# Designing a nanobody against TusA

A phenylalanine on a helix, with its broad, nonpolar ring, is the most distinctive residue of this site on TusA, a sulfur carrier protein from Gammaproteobacteria. The binder is a nanobody of 121 residues. All structures and binding effects here are computed rather than measured, and may be mistaken.

Target sequence: MSDHNQVLDTQGLYCPEPVMMLHGVVRKMAPGEVVKIIATDPSTERDIPKFCNFLGHPLVKQEHDGELYYYWVQKKVS

Starting nanobody: QVQLVESGGGLVQAGDSLRLSCAASGLISGIAIMGWFRQAPGREREFVASIFVGNGETYGTDSVKGRFAISRDNAKNTMYLQMNSLKPEDTAVYYCAALSISRYSPAEDYWGQGTQVTVSS

A model of the two together, with the target as the first chain:
Amino acid sequence: MSDHNQVLDTQGLYCPEPVMMLHGVVRKMAPGEVVKIIATDPSTERDIPKFCNFLGHPLVKQEHDGELYYYWVQKKVS
Amino acid sequence: QVQLVESGGGLVQAGDSLRLSCAASGLISGIAIMGWFRQAPGREREFVASIFVGNGETYGTDSVKGRFAISRDNAKNTMYLQMNSLKPEDTAVYYCAALSISRYSPAEDYWGQGTQVTVSS
């Protein structure tokens, strides 16, 4: 089983754009679904966890590989 | 700098209602989301509810669904948490919080000092 249901590519974008795109995607997801976000803006390391915390959506995993940042965000199971 | 001041906490009995208020002041133009969190003794702080400043969209944790309602008065820069059908497990310190999100700066979170809510059986 894949560790995500869809991918959101925000490479080359800067805050707040990756965060706002994440919000747009998660709003349309079913509860429990996971989006994998790819980013290049280092600010996302602070911004995405805080944003998830304020919406109650779990940040289930994150990775940093070279210039790329990866976040797995799960829409809260109702 | 943003300052958040909670009010409305207290001691109530199970089944009672209580309304918490959070007044925001300072450099508030960048605040995108406001929310309520709570922390019971010996537990981690947990998300309760949040509201988007721009469009009024709300989110809430399942354990309070149907009992708590978050709202905001834009003119007064004040957020509210209406808590109905209170249960002893709702006993906690309730924190007002705000998240700023703006172009060209990292997100910053701001927290109030907390207000105690105690629900007796």

Residues are numbered sequentially along each chain, not by an antibody scheme. Every change is in the binder, usually in its recognition loops, CDR1 to CDR3. Each mutant is made from and compared with the incumbent, the best design so far, which stays in place unless a mutant beats it.

## Around target Phe54 and Glu17

Problem: What does Ala97Ile + Arg103Tyr, both in CDR3, do to the starting design?

Solution: It brings a large predicted loss, with no reliable model of the complex. In the incumbent, binder Ala97 packs against target Phe54 and binder Arg103 forms a salt bridge with target Glu17. Isoleucine may crowd the ring, and tyrosine lacks the charge for the bridge.

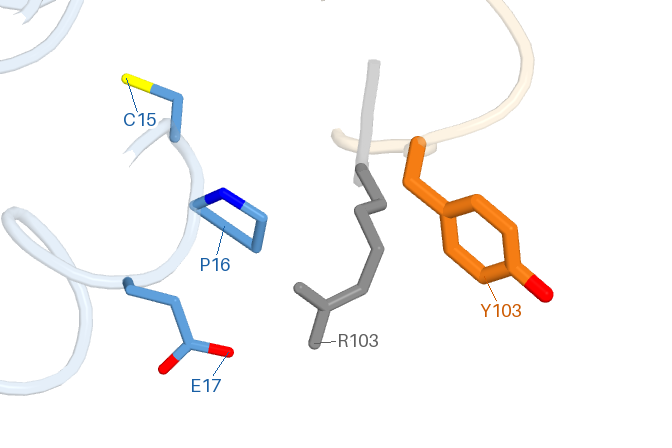
Arg103Tyr near target Cys15, Pro16 and Glu17, with the mutant laid onto the incumbent's pose (old side chain gray, new orange, target residues blue). Throughout, dashed lines are the polar contacts of just the one model drawn; a bond that most other predictions lack is treated as absent in the text.

Problem: How does Ser50Gly + Arg103Leu, in CDR2 and CDR3, fare?

Solution: The predicted effect is strongly negative, and no trustworthy pose emerges. Glycine lacks the hydroxyl of binder Ser50, which hydrogen-bonds to the backbone of target Phe54. Leucine cannot pair with target Glu17. Either missing polar contact could matter.

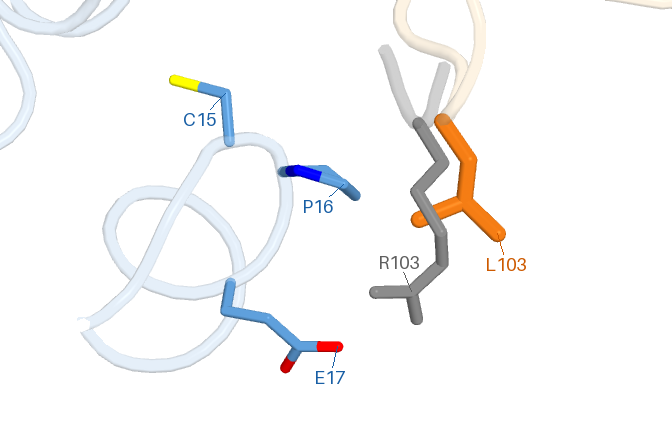
Arg103Leu, overlaid on the incumbent's pose, beside target Cys15, Pro16 and Glu17.

Problem: What follows from Leu99Ala + Asp109Ile in CDR3?

Solution: Predicted binding is greatly reduced, and the binder cannot be placed with confidence. Both original residues lie against target Lys50 and Phe54, and the aspartate also pairs with the lysine's charge. Less nonpolar cover and a missing salt bridge plausibly undermine this patch.

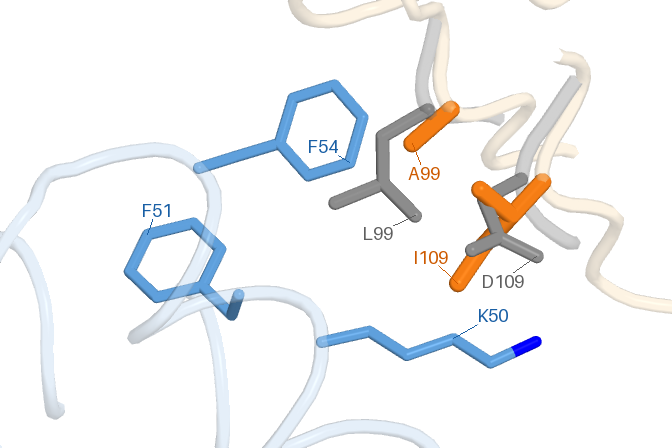
Leu99Ala + Asp109Ile on the incumbent's pose, with target Lys50, Phe51 and Phe54.

Problem: What is the effect of Phe52Ser + Glu57Asp + Ala97Leu, across CDR2 and CDR3?

Solution: This mutant is predicted to be severely damaging and has no dependable pose. Serine removes a ring that rests on target His23, Phe51 and Leu55. Aspartate may be too short to reach target His23 and Arg27 as binder Glu57 does, while leucine adds bulk beside target Phe54.

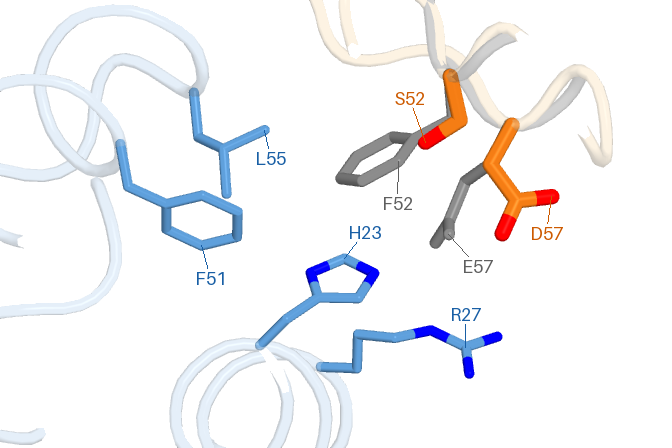
Phe52Ser + Glu57Asp on the incumbent's pose, near target His23, Arg27, Phe51 and Leu55.

## The loops beside target Pro16 and Met20

Problem: What comes of Phe52Ile + Ile101Leu, in CDR2 and CDR3?

Solution: The result is a predicted gain, and this mutant becomes the incumbent. Binder Leu101 keeps the contact with target Pro16 and adds Val19 and Asp47. Binder Ile52 leaves target Phe51 and Leu55 for Met20, still touching His23.

The pose shifts: binder Ser50 loses its hydrogen bond to target Phe54, while the backbone of binder Ser102 gains one to target Arg46. Better nonpolar fit may explain the gain, but neither change is tested alone.

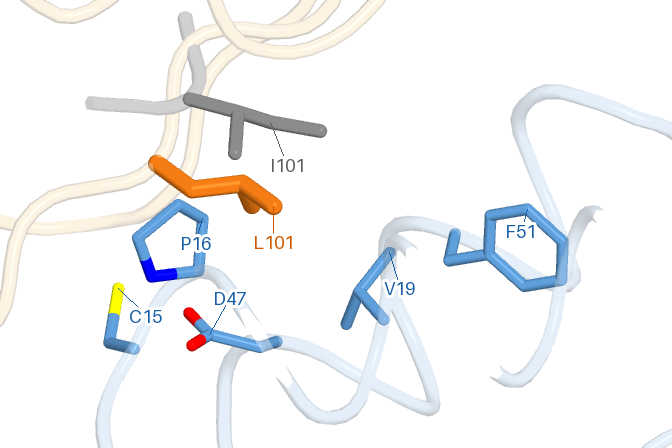
Ile101Leu among target Cys15, Pro16, Val19, Asp47 and Phe51.

Problem: How does the CDR3 combination Ala98Ile + Leu101Ile + Ala107Gln compare?

Solution: Predicted binding falls sharply. Binder position 98 only grazes target Phe54, before and after. Binder Gln107 adds target Arg46 and Asp47 to alanine's contact with Lys50, even hydrogen-bonding to Asp47, but binder Ile101 loses touch with that aspartate. New hydrogen bonds do not guarantee a better design.

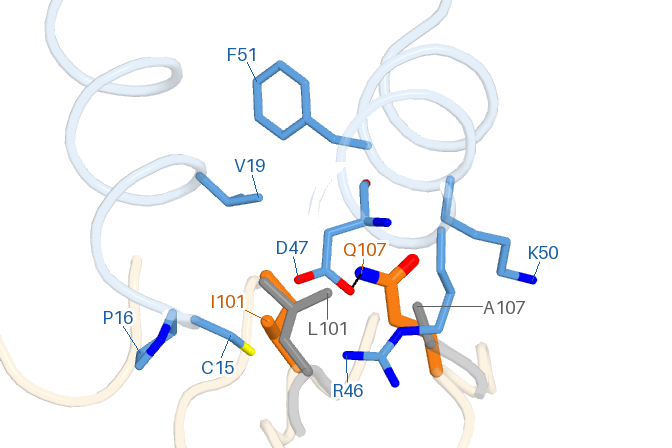
Leu101Ile + Ala107Gln with target Pro16, Val19, Arg46, Asp47 and Lys50.

Problem: What happens with Met34Glu + Gly54Ser, in CDR1 and CDR2?

Solution: The pair is predicted to be advantageous and is carried forward. Binder position 34 has no steady target contact either way, and binder Ser54 merely brushes target Met20. Packing on target Lys50 passes from binder Leu99 to Asp109, and binder Ile52 leaves target His23. These contacts do not explain the gain.

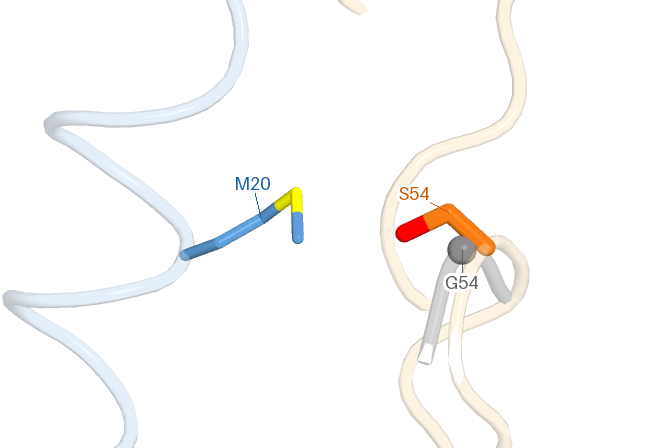
Gly54Ser beside target Met20.

Problem: How does Ala98Ser + Ala107Ile in CDR3 affect the design?

Solution: A large predicted loss results, with the binder in a different pose. Binder position 98 still hardly meets target Phe54. Binder Ala107 lies against target Arg46 and Lys50, whereas Ile107 lands on Pro16, Val19 and Asp47, the patch that binder Leu101 occupies in the incumbent. The larger side chain may not fit the earlier arrangement.

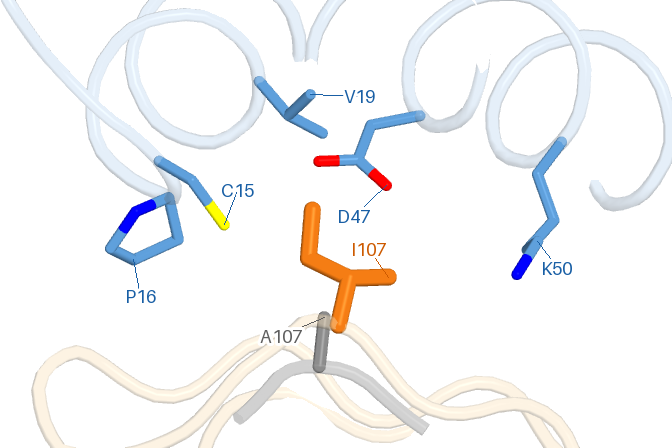
Ala107Ile near target Pro16, Val19, Asp47 and Lys50, with the old binder laid onto the new pose.

Problem: Where does Ala97Met + Leu99Thr, also in CDR3, lead?

Solution: It is predicted to be highly damaging, leaving no credible pose. Methionine lengthens the small binder side chain against target Phe54. Threonine is shorter and more polar than binder Leu99, which covers target Phe51 and Phe54. Both could spoil the fit against these rings.

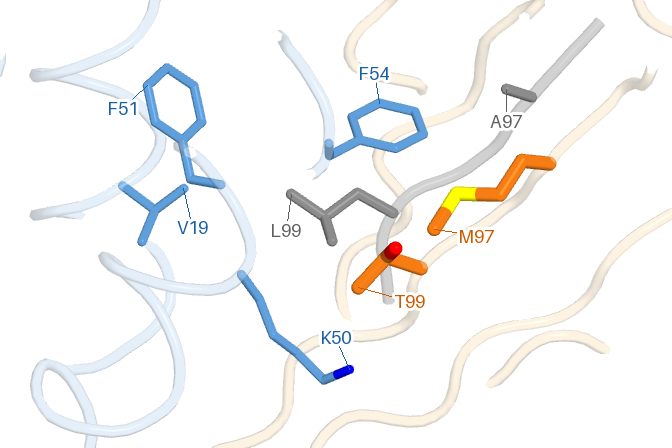
Ala97Met + Leu99Thr with target Val19, Lys50, Phe51 and Phe54.

## The CDR3 stretch along target Arg46

Problem: What do the aromatic side chains of Ser102Tyr + Ser105Trp do?

Solution: Predicted binding is reduced. Both binder positions keep their backbone hydrogen bonds to target Arg46, and neither ring gains any packing. Elsewhere, binder framework residue Glu44 loses its salt bridge with target Lys76. The added bulk seems to bring no return.

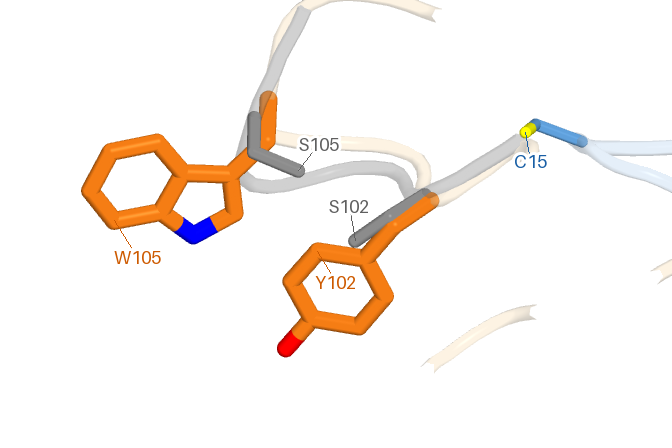
Ser102Tyr + Ser105Trp near target Cys15.

Problem: What is expected of Ser100Arg + Tyr104Ser + Ser105Arg in the same loop?

Solution: Predicted binding is improved, making this the incumbent. Binder Arg100, like the serine before it, has no steady target contact, and Ser104 gains only a glancing one with target Arg46. Binder Arg105 retains the backbone bond to that arginine, and packing on target Lys50 returns from binder Asp109 to Leu99. An effect on loop shape or charge is possible, but the contacts offer no clear cause.

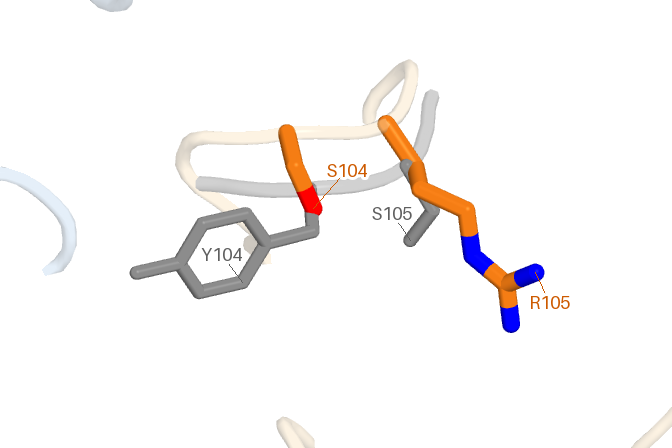
Tyr104Ser + Ser105Arg, with no target residue close enough to be drawn.

## Across the face from target Pro16 to Phe54

Problem: How does Ile52Thr + Leu101Val, in CDR2 and CDR3, turn out?

Solution: The predicted effect is negative. Binder Thr52 trades packing on target Met20 for a hydrogen bond to His23. Binder Val101 holds target Pro16 and Val19 but no longer reaches Asp47. The new bond apparently cannot make up for the lost packing.

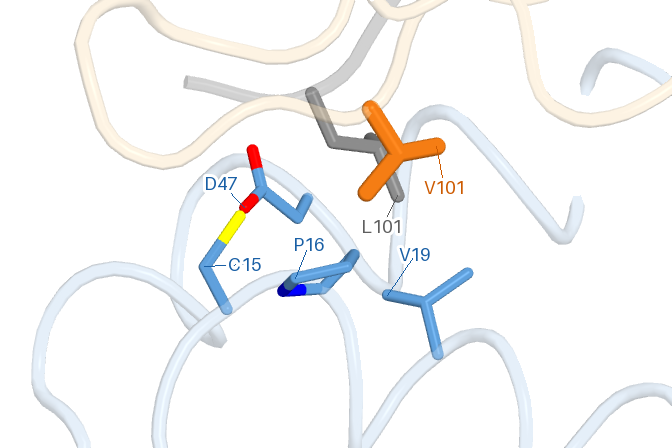
Leu101Val with target Cys15, Pro16, Val19 and Asp47.

Problem: What does Ser54Tyr + Leu101Tyr, in the same two loops, do?

Solution: It causes a large predicted loss. Binder Tyr101 keeps target Pro16 and Val19 but abandons Asp47 for Met20 and His23, hydrogen-bonding to the histidine. Binder position 54 goes from skimming target Met20 to skimming Arg27. The pose shifts and binder Ala32 leaves target Pro16, perhaps because a ring needs more room.

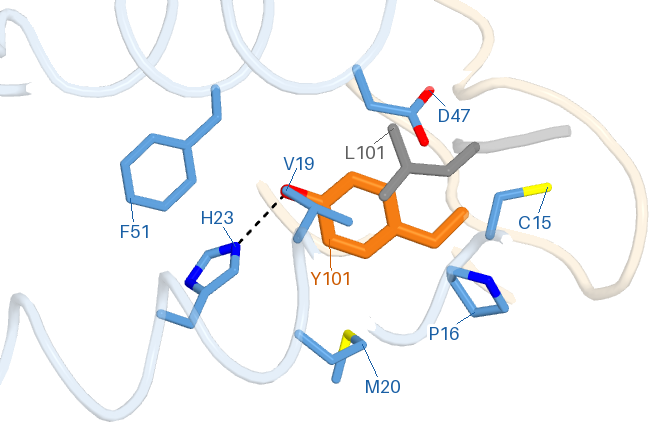
Leu101Tyr among target Pro16, Val19, Met20, His23 and Asp47.

Problem: How does Gly30Ile + Glu34Met + Leu101Ile, in CDR1 and CDR3, perform?

Solution: Predicted binding is much reduced. Neither CDR1 position touches the target steadily, before or after. In a shifted pose, binder Ile101 keeps target Val19 but loses Pro16 and Asp47, and binder Ile33 slides from target His23 and Phe51 to Phe54 and Leu55. Isoleucine's branch near the backbone may fit poorly, though CDR1 could contribute indirectly.

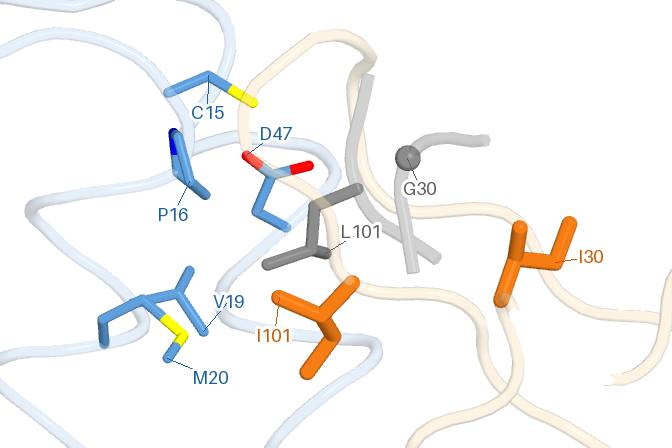
Gly30Ile + Leu101Ile with target Pro16, Val19, Met20 and Asp47.

Problem: What results from Asn55Ile + Pro106Tyr, in CDR2 and CDR3?

Solution: The pair is predicted to be very damaging. Binder position 55 swaps a faint contact with target Met20 for one with Arg27. Binder Pro106 scarcely touches target Arg46, whereas Tyr106 settles against Cys15 and Ser43. The pose shifts, costing binder Ala32 its contact with target Pro16. Proline's rigidity may help shape the loop.

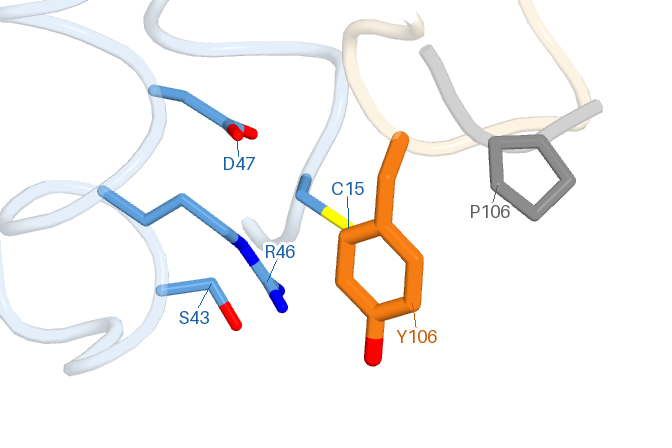
Pro106Tyr near target Cys15, Ser43, Arg46 and Asp47, with the old binder laid onto the new pose.

Problem: What is the outcome of Ser54Gly + Ser104Thr + Glu108Asp, in CDR2 and CDR3?

Solution: This mutant shows a predicted loss. Binder positions 54 and 104 give up their light contacts with target Met20 and Arg46, respectively, while 108 remains at the fringe of target Lys50. Such small differences do not account for the result.

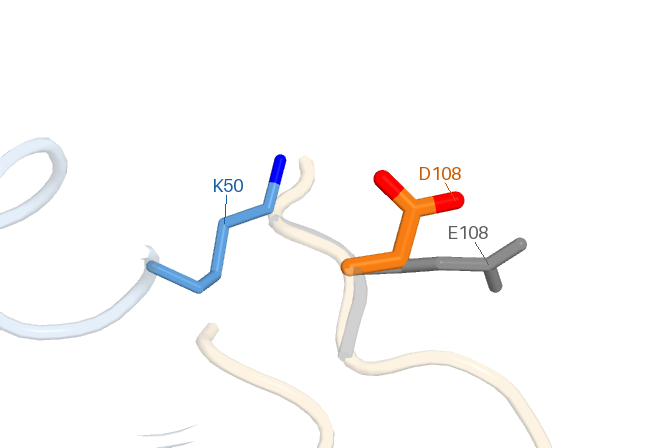
Glu108Asp beside target Lys50.

Problem: How does Ile52Phe + Ala97Leu + Leu99Pro, in CDR2 and CDR3, compare?

Solution: The predicted effect is heavily negative, with no convincing pose. Phenylalanine replaces the binder isoleucine resting on target Met20, and leucine may crowd target Phe54. Proline constrains the backbone and removes the binder leucine spanning target Lys50, Phi51 and Phe54. Any of these could be responsible.

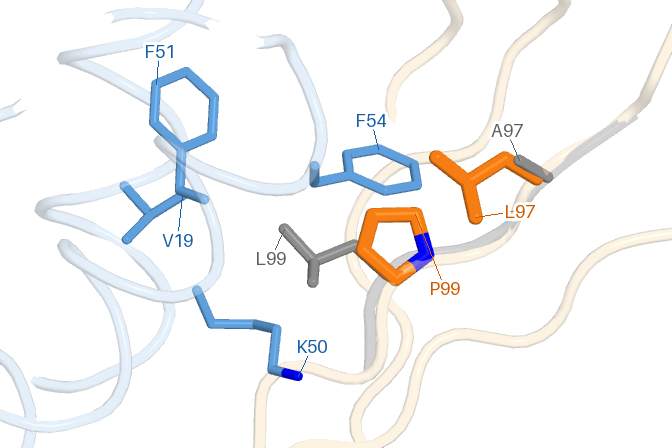
Ala97Leu + Leu99Pro on the incumbent's pose, with target Val19, Lys50, Phe51 and Phe54.

Problem: What does Ile52Met + Leu101Ile + Ala107Ser, in CDR2 and CDR3, bring?

Solution: It brings a large predicted loss. Binder Met52 adds target His23 to Met20, Ile101 keeps leucine's partners, and Ser107 gains hydrogen bonds to target Arg46 and Asp47. Those contacts do not explain the decline. Losses elsewhere may contribute: binder Ala32, Ile33 and Phe37 part from target Pro16, His23 and Leu55, respectively.

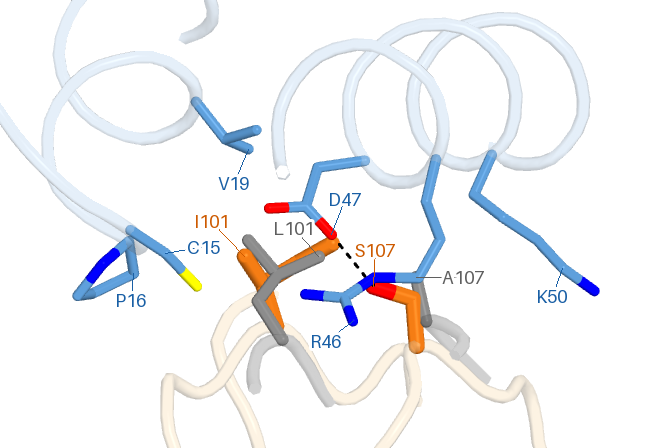
Leu101Ile + Ala107Ser with target Pro16, Val19, Arg46, Asp47 and Lys50.

Problem: How does Ile33Pro + Ser54Thr + Leu101Met, across all three loops, fare?

Solution: Predicted binding drops steeply. The pose shifts, and binder Pro33 keeps target Phe51 but exchanges His23 for Phe54 and Leu55. Binder Thr54 loses serine's slight contact with target Met20. Binder Met101 touches target Val19 and Phe51 but leaves Pro16 and Asp47, suggesting that being nonpolar is not enough there.

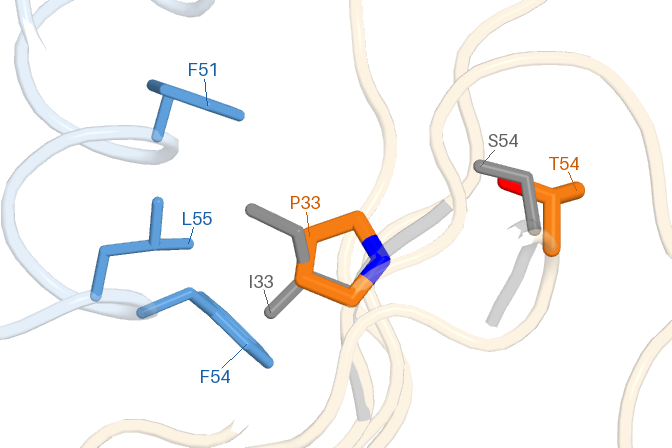
Ile33Pro + Ser54Thr near target Phe51, Phe54 and Leu55, with the old binder laid onto the new pose.

## What TusA wants from a binder

The best design carries Met34Glu + Phe52Ile + Gly54Ser + Ser100Arg + Ile101Leu + Tyr104Ser + Ser105Arg. It shows a large predicted gain over the start and has a confidently modelled interface.

Final nanobody: QVQLVESGGGLVQAGDSLRLSCAASGLISGIAIEGWFRQAPGREREFVASIIVSNGETYGTDSVKGRFAISRDNAKNTMYLQMNSLKPEDTAVYYCAALRLSRSRPAEDYWGQGTQVTVSS

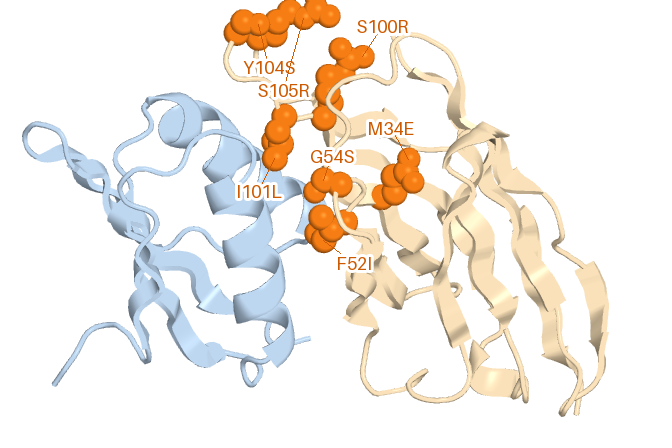
The final complex, with the target pale blue, the binder pale orange and side chains that differ from the start as orange spheres.

Because changes always come in groups, preferences at single positions are inferences. The predictions favor close nonpolar cover for target Phe51 and Phe54: a small Ala97 and a full-length Leu99 in the binder, supported by Ile33 and framework residues Phe37 and Trp111. They also favor binder Leu101 against target Pro16, Val19 and Asp47, and binder Ile52 against target Met20. Binder Phe47, Ser50 and Tyr59 gather around target His23.

Among polar contacts, the predictions favor keeping the salt bridges from binder Asp109 to target Lys50 and from binder Glu44 to target Lys76. The backbone of binder residues 102, 103 and 105 hydrogen-bonds to target Arg46, and binder Arg103 now rests on target Tyr14 and Cys15.

The changes to avoid, on these predictions, are enlarging binder Ala97 or Ala107, replacing binder Leu99 or Leu101, and putting aromatic rings at binder positions 102, 105 or 106. Extra contacts tend not to pay when the established packing is lost.